A minibinder against an FAD-dependent oxidoreductase from Bacillales

Target sequence, possibly a single domain of the oxidoreductase: MKLKMNGPLGGGAGYLQNNSPSLLIAGGIGITPFRSIITQLKTEEIGQNNLHLLYLDSNKAFIFKDELDGIAENTSISVTYLDSRDELHQEIDKFTNVYKNGSKYYIAGPKPMVDTISISLTNNNISKQNIKKDAFFGN

Starting binder, 71 residues: MPDIESMSVRELLEAMEEMVARLSEVENPVKAFQTLAEMLEAAARKAGGFTPEIREMFEEISQAYYEIMEQ

The two are predicted to dock like this:
Amino acid sequence: MKLKMNGPLGGGAGYLQNNSPSLLIAGGIGITPFRSIITQLKTEEIGQNNLHLLYLDSNKAFIFKDELDGIAENTSISVTYLDSRDELHQEIDKFTNVYKNGSKYYIAGPKPMVDTISISLTNNNISKQNIKKDAFFGN
Amino acid sequence: MPDIESMSVRELLEAMEEMVARLSEVENPVKAFQTLAEMLEAAARKAGGFTPEIREMFEEISQAYYEIMEQ
Repeated sequence: MKLKMNGPLGGGAGYLQNNSPSLLIAGGIGITPFRSIITQLKTEEIGQNNLHLLYLDSNKAFIFKDELDGIAENTSISVTYLDSRDELHQEIDKFTNVYKNGSKYYIAGPKPMVDTISISLTNNNISKQNIKKDAFFGN
Repeated sequence: MPDIESMSVRELLEAMEEMVARLSEVENPVKAFQTLAEMLEAAARKAGGFTPEIREMFEEISQAYYEIMEQ
């Protein structure tokens, strides 16, 4: 069974590959593209991807939280809410230690956050081909 | 708010810019940012991706988010 992702930003199917873990890293408004894709997964009832979402919001507003919780309850998608950059980096380190380059890593958020996380992933020996920066935004 | 699905990309960009300009005056900024996120998603979907103008709007909304929400 294949996951088909036709999110509002295009390119979804190649972005989230079946049978491989994927880490989605969102900061603030960067949740927007991931919410679109995750909502589409719920609608199509396809949950084969080992999708893990880390949602950082140091202000604890977590826009769309109720919706994301509902999706996680009805799919195999996990969502972890974080309110500090230290917690985020700890979770990224744990994930990269387990899956290394067997996972894809997707980052969406303000440019300084994307740059910082990308450097952290590279320092954890994640190859650039597995790091997708703003991939949902049509580069 | 008008029906987002009926708005063109240009109309969405103009509406988002007006909303961002008034963010410091809203009573419920969390709700305002949810609306901005939905408009941004719709604009990107209608345009087939993030055009330079849509990407610039995303960065502006993100900056406003940190200035208003993350003190």

The target site combined nonpolar side chains (I29, P33, I63, F64, F136, F137), a glycine-rich stretch (G27 to G30) and polar groups such as R35, S36 and D57. The binder met it with helices 2 and 3 and the loop between them. All structures and binding effects described here were computed, not measured. Each round started from the best design so far, called the reference.

Round 1. A37E+E59K+I61F made predicted binding much weaker. Binder A37 (helix 2) had rested against target T32 and F64, and I61 (helix 3) against target I29, while E59 (helix 3) was peripheral. The larger side chains at 37 and 61 may have crowded the interface, but no reliable pose emerged to show it.

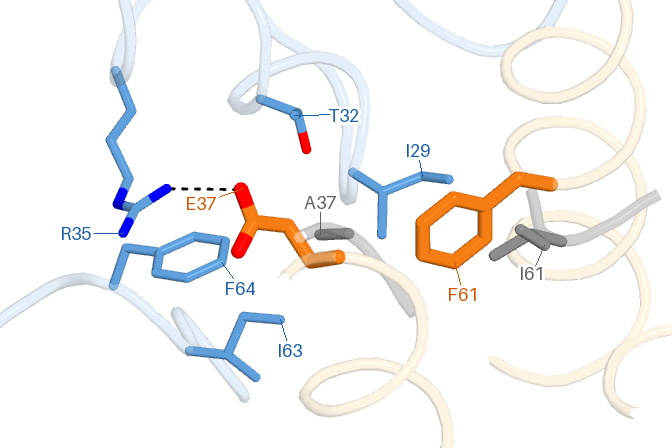
A37E+I61F beside target I29, T32 and F64, with old side chains in gray, new ones in orange and target residues in blue. The close-ups each come from a single predicted structure, whose polar contacts are dashed; the text counts only contacts that most of the models share.

Round 2. F50Y+E59S left computed binding about level and was not kept. Binder loop residue F50 had lain against target F137, their backbones hydrogen-bonded. Y50 instead met target F136 and made a backbone hydrogen bond to N139, apparently an even exchange. Binder S59 found no steady partner.

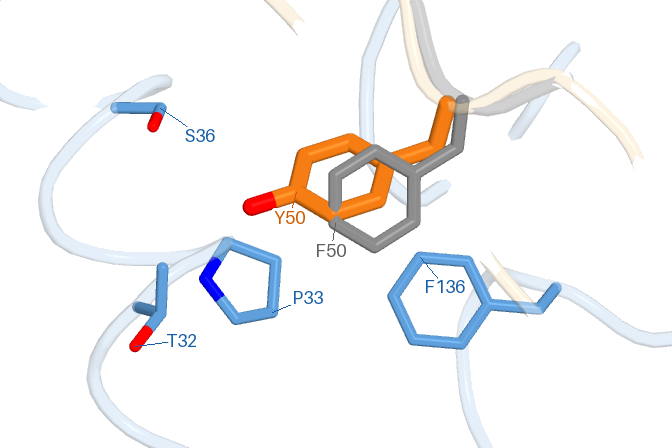
F50Y near target T32, P33, S36 and F136, with the old binder laid onto the new pose.

Round 3. With E38D+E41P+E59K, predicted affinity fell sharply. On helix 2, binder E38 and E41 had formed salt bridges with target R35, and E41 had also hydrogen-bonded to target S36. The mutant could not be placed with confidence. Proline removed a charge and probably distorted the helix, though its effect was not isolated.

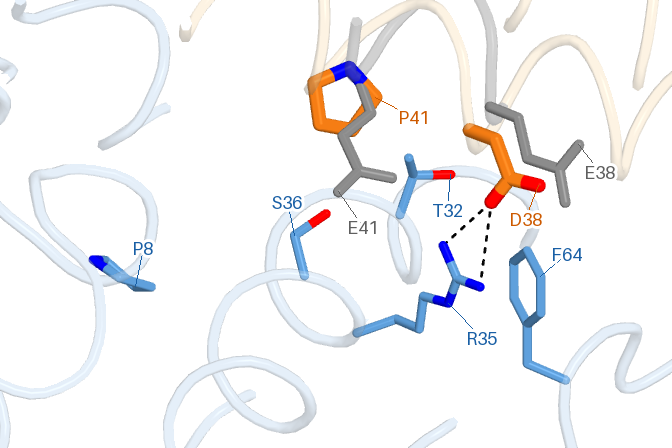
E38D+E41P near target R35, S36 and F64.

Round 4. The predicted effect of V30W+F50I+E59Y was negative. Binder V30 (helix 2) had only grazed target A61 and I63, and E59 the target stretch G109 to K111. Added bulk at these edges, or loss of the ring that lay on target F137, could have been responsible; the pose was too uncertain to tell.

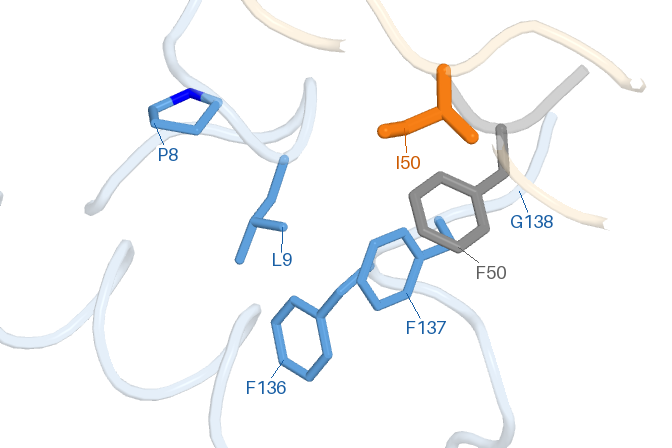
F50I near target F136, F137 and G138.

Round 5. Q34R+Y65Q scarcely changed predicted affinity, and the reference stood. On helix 2, binder R34 kept target I63 but traded F64 for a hydrogen bond to the A61 backbone. On helix 3, binder Y65 had covered target G28, I29 and D57, hydrogen-bonding to the last. In a shifted pose, Q65 kept G28 and bonded to the I29 backbone, suggesting that the ring was dispensable.

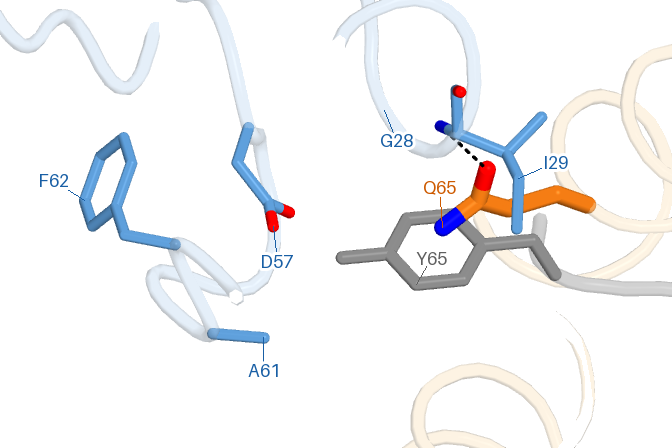
Y65Q near target G28, I29 and D57.

Round 6. F50W+Q63N strengthened predicted binding and became the reference. Binder W50 left target F137 to spread across T32, P33 and F136, with a backbone hydrogen bond to N139. Binder R55 and F58, on helix 3, also reached F136. Position 63 on that helix had no steady contact before or after, so the broad indole ring was the likelier cause, though it was not tested alone.

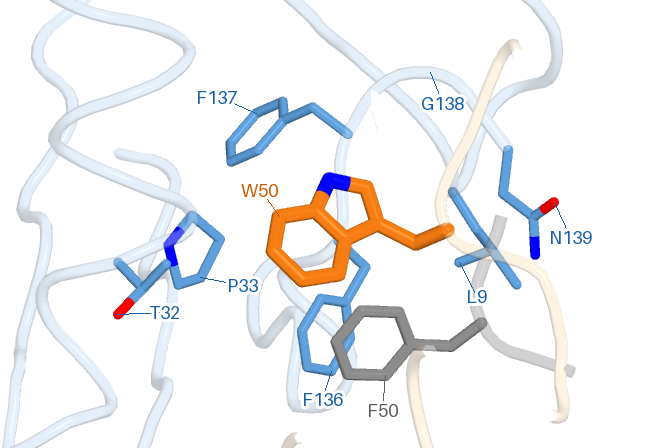
F50W near target T32, P33, F136, F137 and N139.

Round 7. Computed binding went down steeply with W50F+F58W. The reversion removed the binder's indole from target T32, P33 and F136, while F58, which had fitted against target I29, G30 and F136, grew larger. No dependable pose resulted. Packing against glycine brings a ring close to the backbone, which may have left no room for tryptophan.

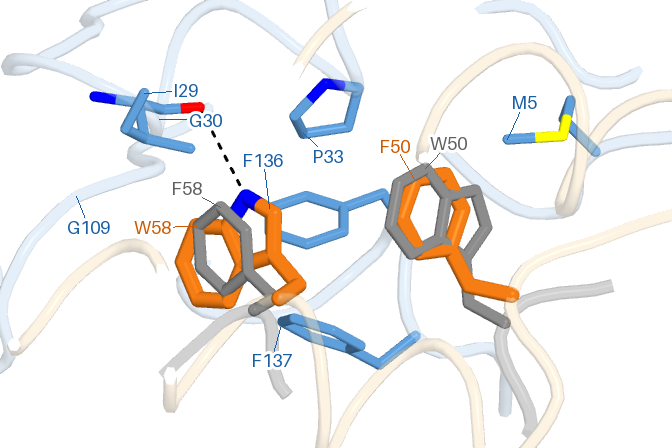
W50F+F58W near target I29, G30, P33 and F136.

Round 8. Predicted affinity rose with Y65E+Q71N, and both mutations were carried forward. Binder E65 gave up the tyrosine's hydrogen bond to target D57 for one to the I29 backbone. At the binder's C-terminus, where Q71 had lacked a steady partner, N71 bonded to target D57 and the S58 backbone. The pose shifted, and binder W50 gained a hydrogen bond to target S36. Since Q65 had made similar contacts without a gain, the benefit may have come from the charge, from N71, or from both.

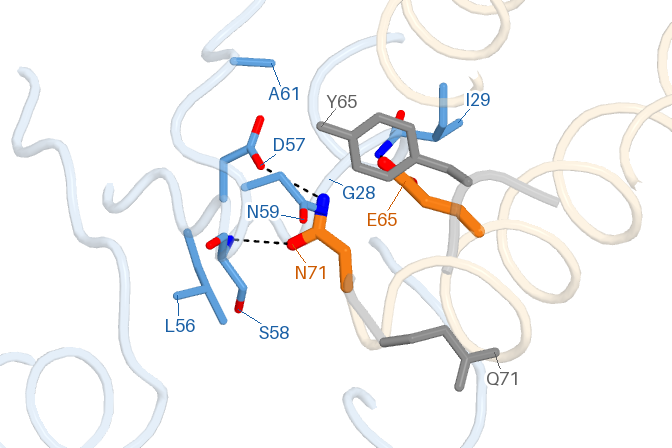
Y65E+Q71N near target G28, I29, D57 and S58.

Round 9. L40I+E41K was expected to be a far weaker binder. On helix 2, binder L40 had only brushed target I29 and T32, whereas E41 had paired with target R35. The new pose was unreliable, but replacing a salt bridge with two positive charges was a plausible cause.

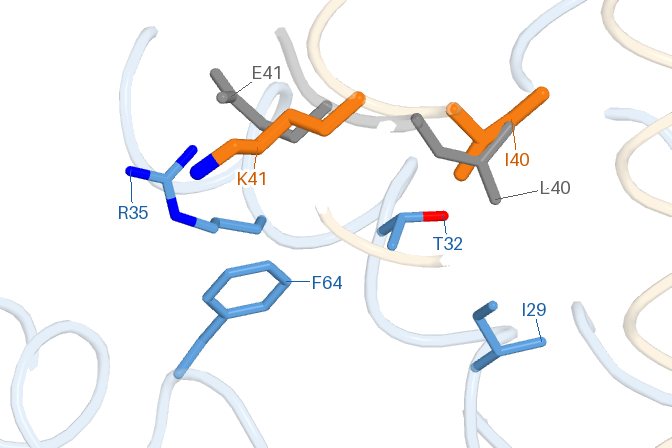
L40I+E41K near target I29, T32 and R35.

Round 10. A37R+R55E had a strongly negative predicted effect. Binder A37 had nestled against target I29 and I63. Binder R55 had formed a salt bridge with target D134, leaned on F136 and bonded to the G138 backbone. With no trustworthy pose, crowding at 37 and charge repulsion at 55 both remained possible.

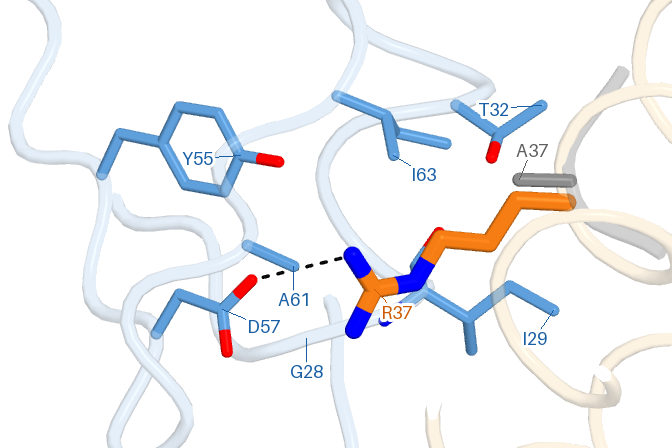
A37R near target I29, T32 and I63.

Round 11. Predicted binding was far weaker after F33Y+L40Y+M69T. Binder F33 and L40, on helix 2, had lightly touched target I29, and M69, on helix 3, had lain against target N59. The mutant had no convincing pose, and these modest contacts did not explain so large a loss.

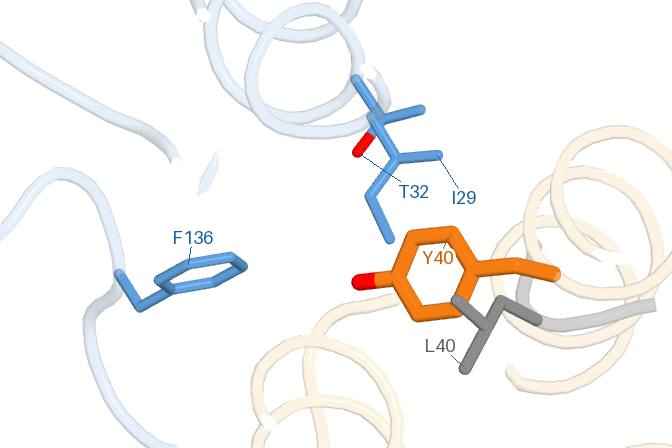
L40Y near target I29, T32 and F136.

Round 12. L12N+E41D+M69L sent computed binding up and became the reference. Binder D41 kept the salt bridge to target R35 with a shorter side chain, L69 kept target N59, and N12, on helix 1, made no steady contact. Binder F33 regained target I29, although binder R45 came near the like-charged target R35. A subtly better fit was possible, but the contacts singled out no mutation.

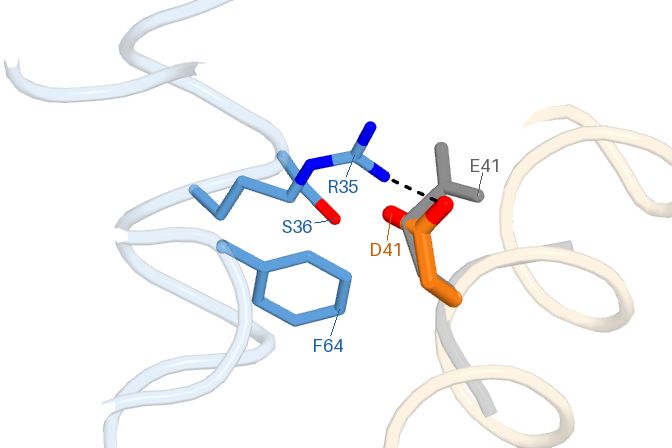
E41D near target R35, S36 and F64.

Round 13. Predicted affinity fell with F33Y+D41T+F58V. In a shifted pose, binder Y33 loosened from target I29, T41 lost the salt bridge to target R35, and V58 only skimmed target I29, G30 and P33, no longer reaching F136. Lost charge pairing and lost nonpolar surface may both have contributed.

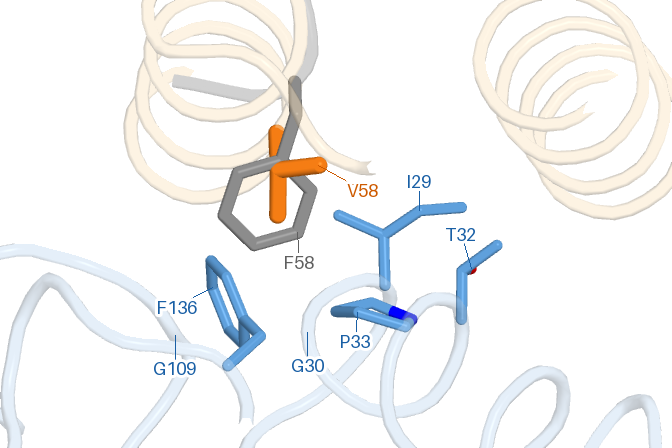
F58V near target I29, G30, P33 and F136.

Round 14. G48H+S62M+L69Y drove computed binding far down. On helix 3, binder S62 had hydrogen-bonded to the target G109 backbone, whereas M62 merely pressed against G109 and I29. Binder H48, in the loop, had no steady partner, and Y69 stayed on target N59. Helix 2 lost contacts with target N59, A61 and I63, so the extra bulk may have disturbed its seating.

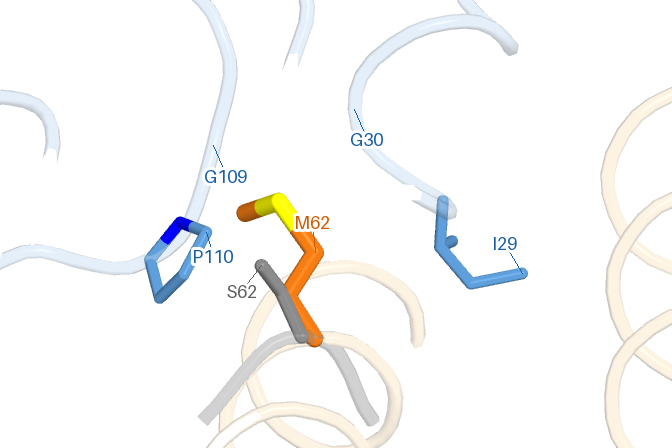
S62M near target I29, G30, G109 and P110.

Round 15. The predicted effect of V30Q+E70G was roughly neutral, and neither mutation was retained. Binder position 30 moved from target N59 to A61, and G70, in the C-terminal tail, made a backbone hydrogen bond to target R85. Lost packing along helix 2, and the approach of binder E65 to the like-charged target D57, may have offset any gain.

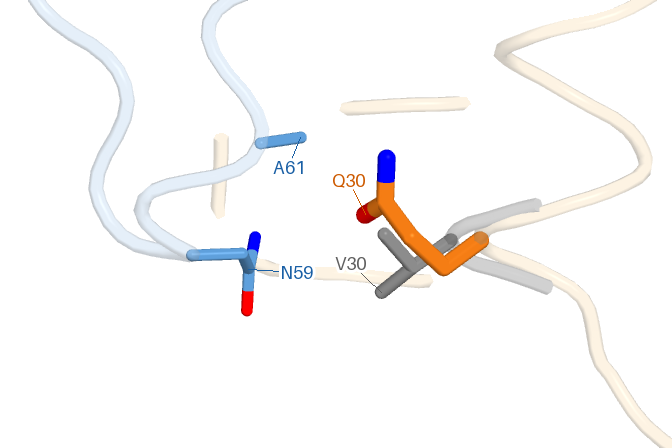
V30Q near target N59 and A61.

Round 16. W50V+N63E was expected to be a much weaker binder. Binder V50 held only target F136, giving up the indole's contact with T32 and P33 and its hydrogen bond to S36. Binder N63 had by now acquired a hydrogen bond to the target K111 backbone, which E63 lacked, so the loss could not be assigned to valine alone.

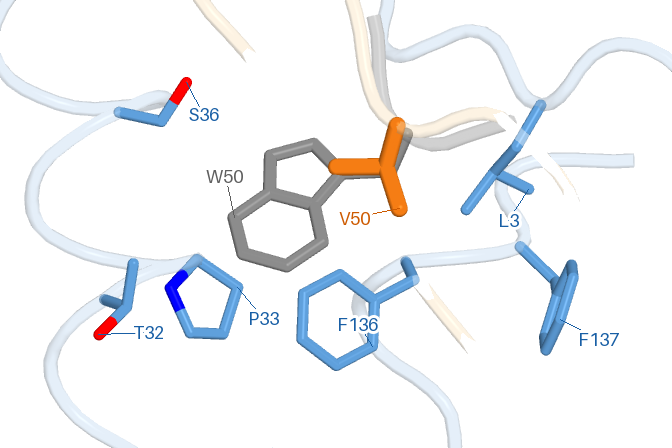
W50V near target T32, P33, S36 and F136.

Round 17. With V30Q+Q34R, predicted binding held about steady and the reference was unchanged. Binder Q30 kept only a slight touch on target N59, while R34 stayed against target I63 and exchanged contact with A61 for a hydrogen bond to the I63 backbone. As in rounds 5 and 15, this edge appeared to tolerate long polar side chains.

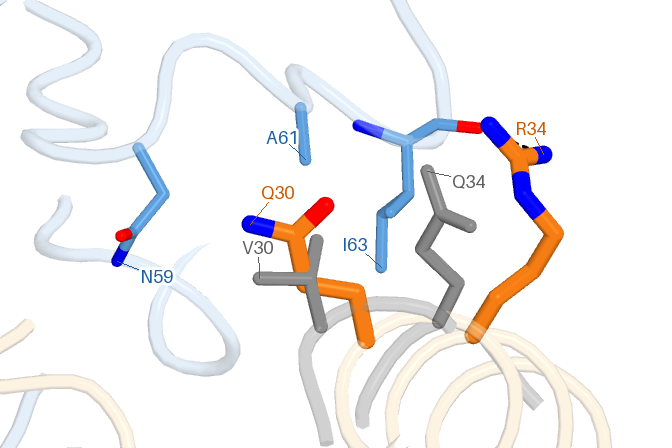
V30Q+Q34R near target N59, A61 and I63.

The best design came from round 12 and carried L12N+E41D+F50W+Q63N+Y65E+M69L+Q71N. Its predicted binding was much stronger than that of the starting binder, and its interface was modelled with confidence.

Final sequence: MPDIESMSVRENLEAMEEMVARLSEVENPVKAFQTLAEMLDAAARKAGGWTPEIREMFEEISNAEYEILEN

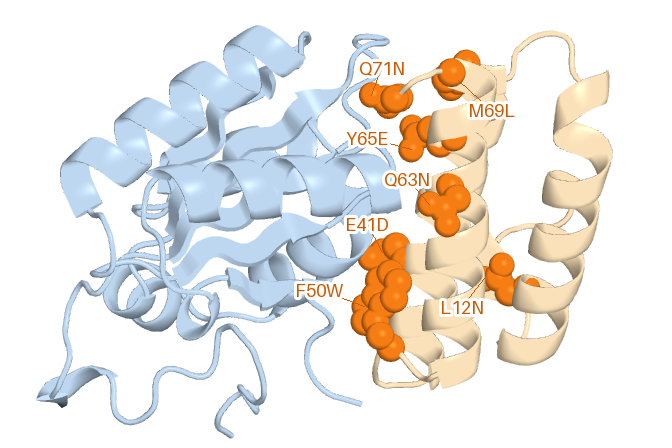
The final complex, with the target in pale blue, the binder in pale orange and side chains that differ from the start as orange spheres.

The predictions favored an aromatic core, with binder W50 over target T32, P33 and F136, and binder F58 over target I29, G30, P33 and F136. Binder F33 and I61 added nonpolar cover for I29, and the small A37 fitted against target I63. Around this core, they favored an acid at binder position 41 facing target R35, and polar groups that reached the target backbone: binder S62 to G109, N63 to K111, E65 to I29 and N71 to S58. Binder positions 30 and 34 accepted polar replacements without a predicted gain.

The predictions disfavored designs with aliphatic residues at binder position 50, tryptophan or valine at 58, large side chains at 37 or 62, tyrosine at 33, a reversed charge at 55, or no acid at 41. Because every round combined mutations, these preferences were inferred from groups of changes, with the most consistent support for an aromatic ring at 50 and a negative charge at 41.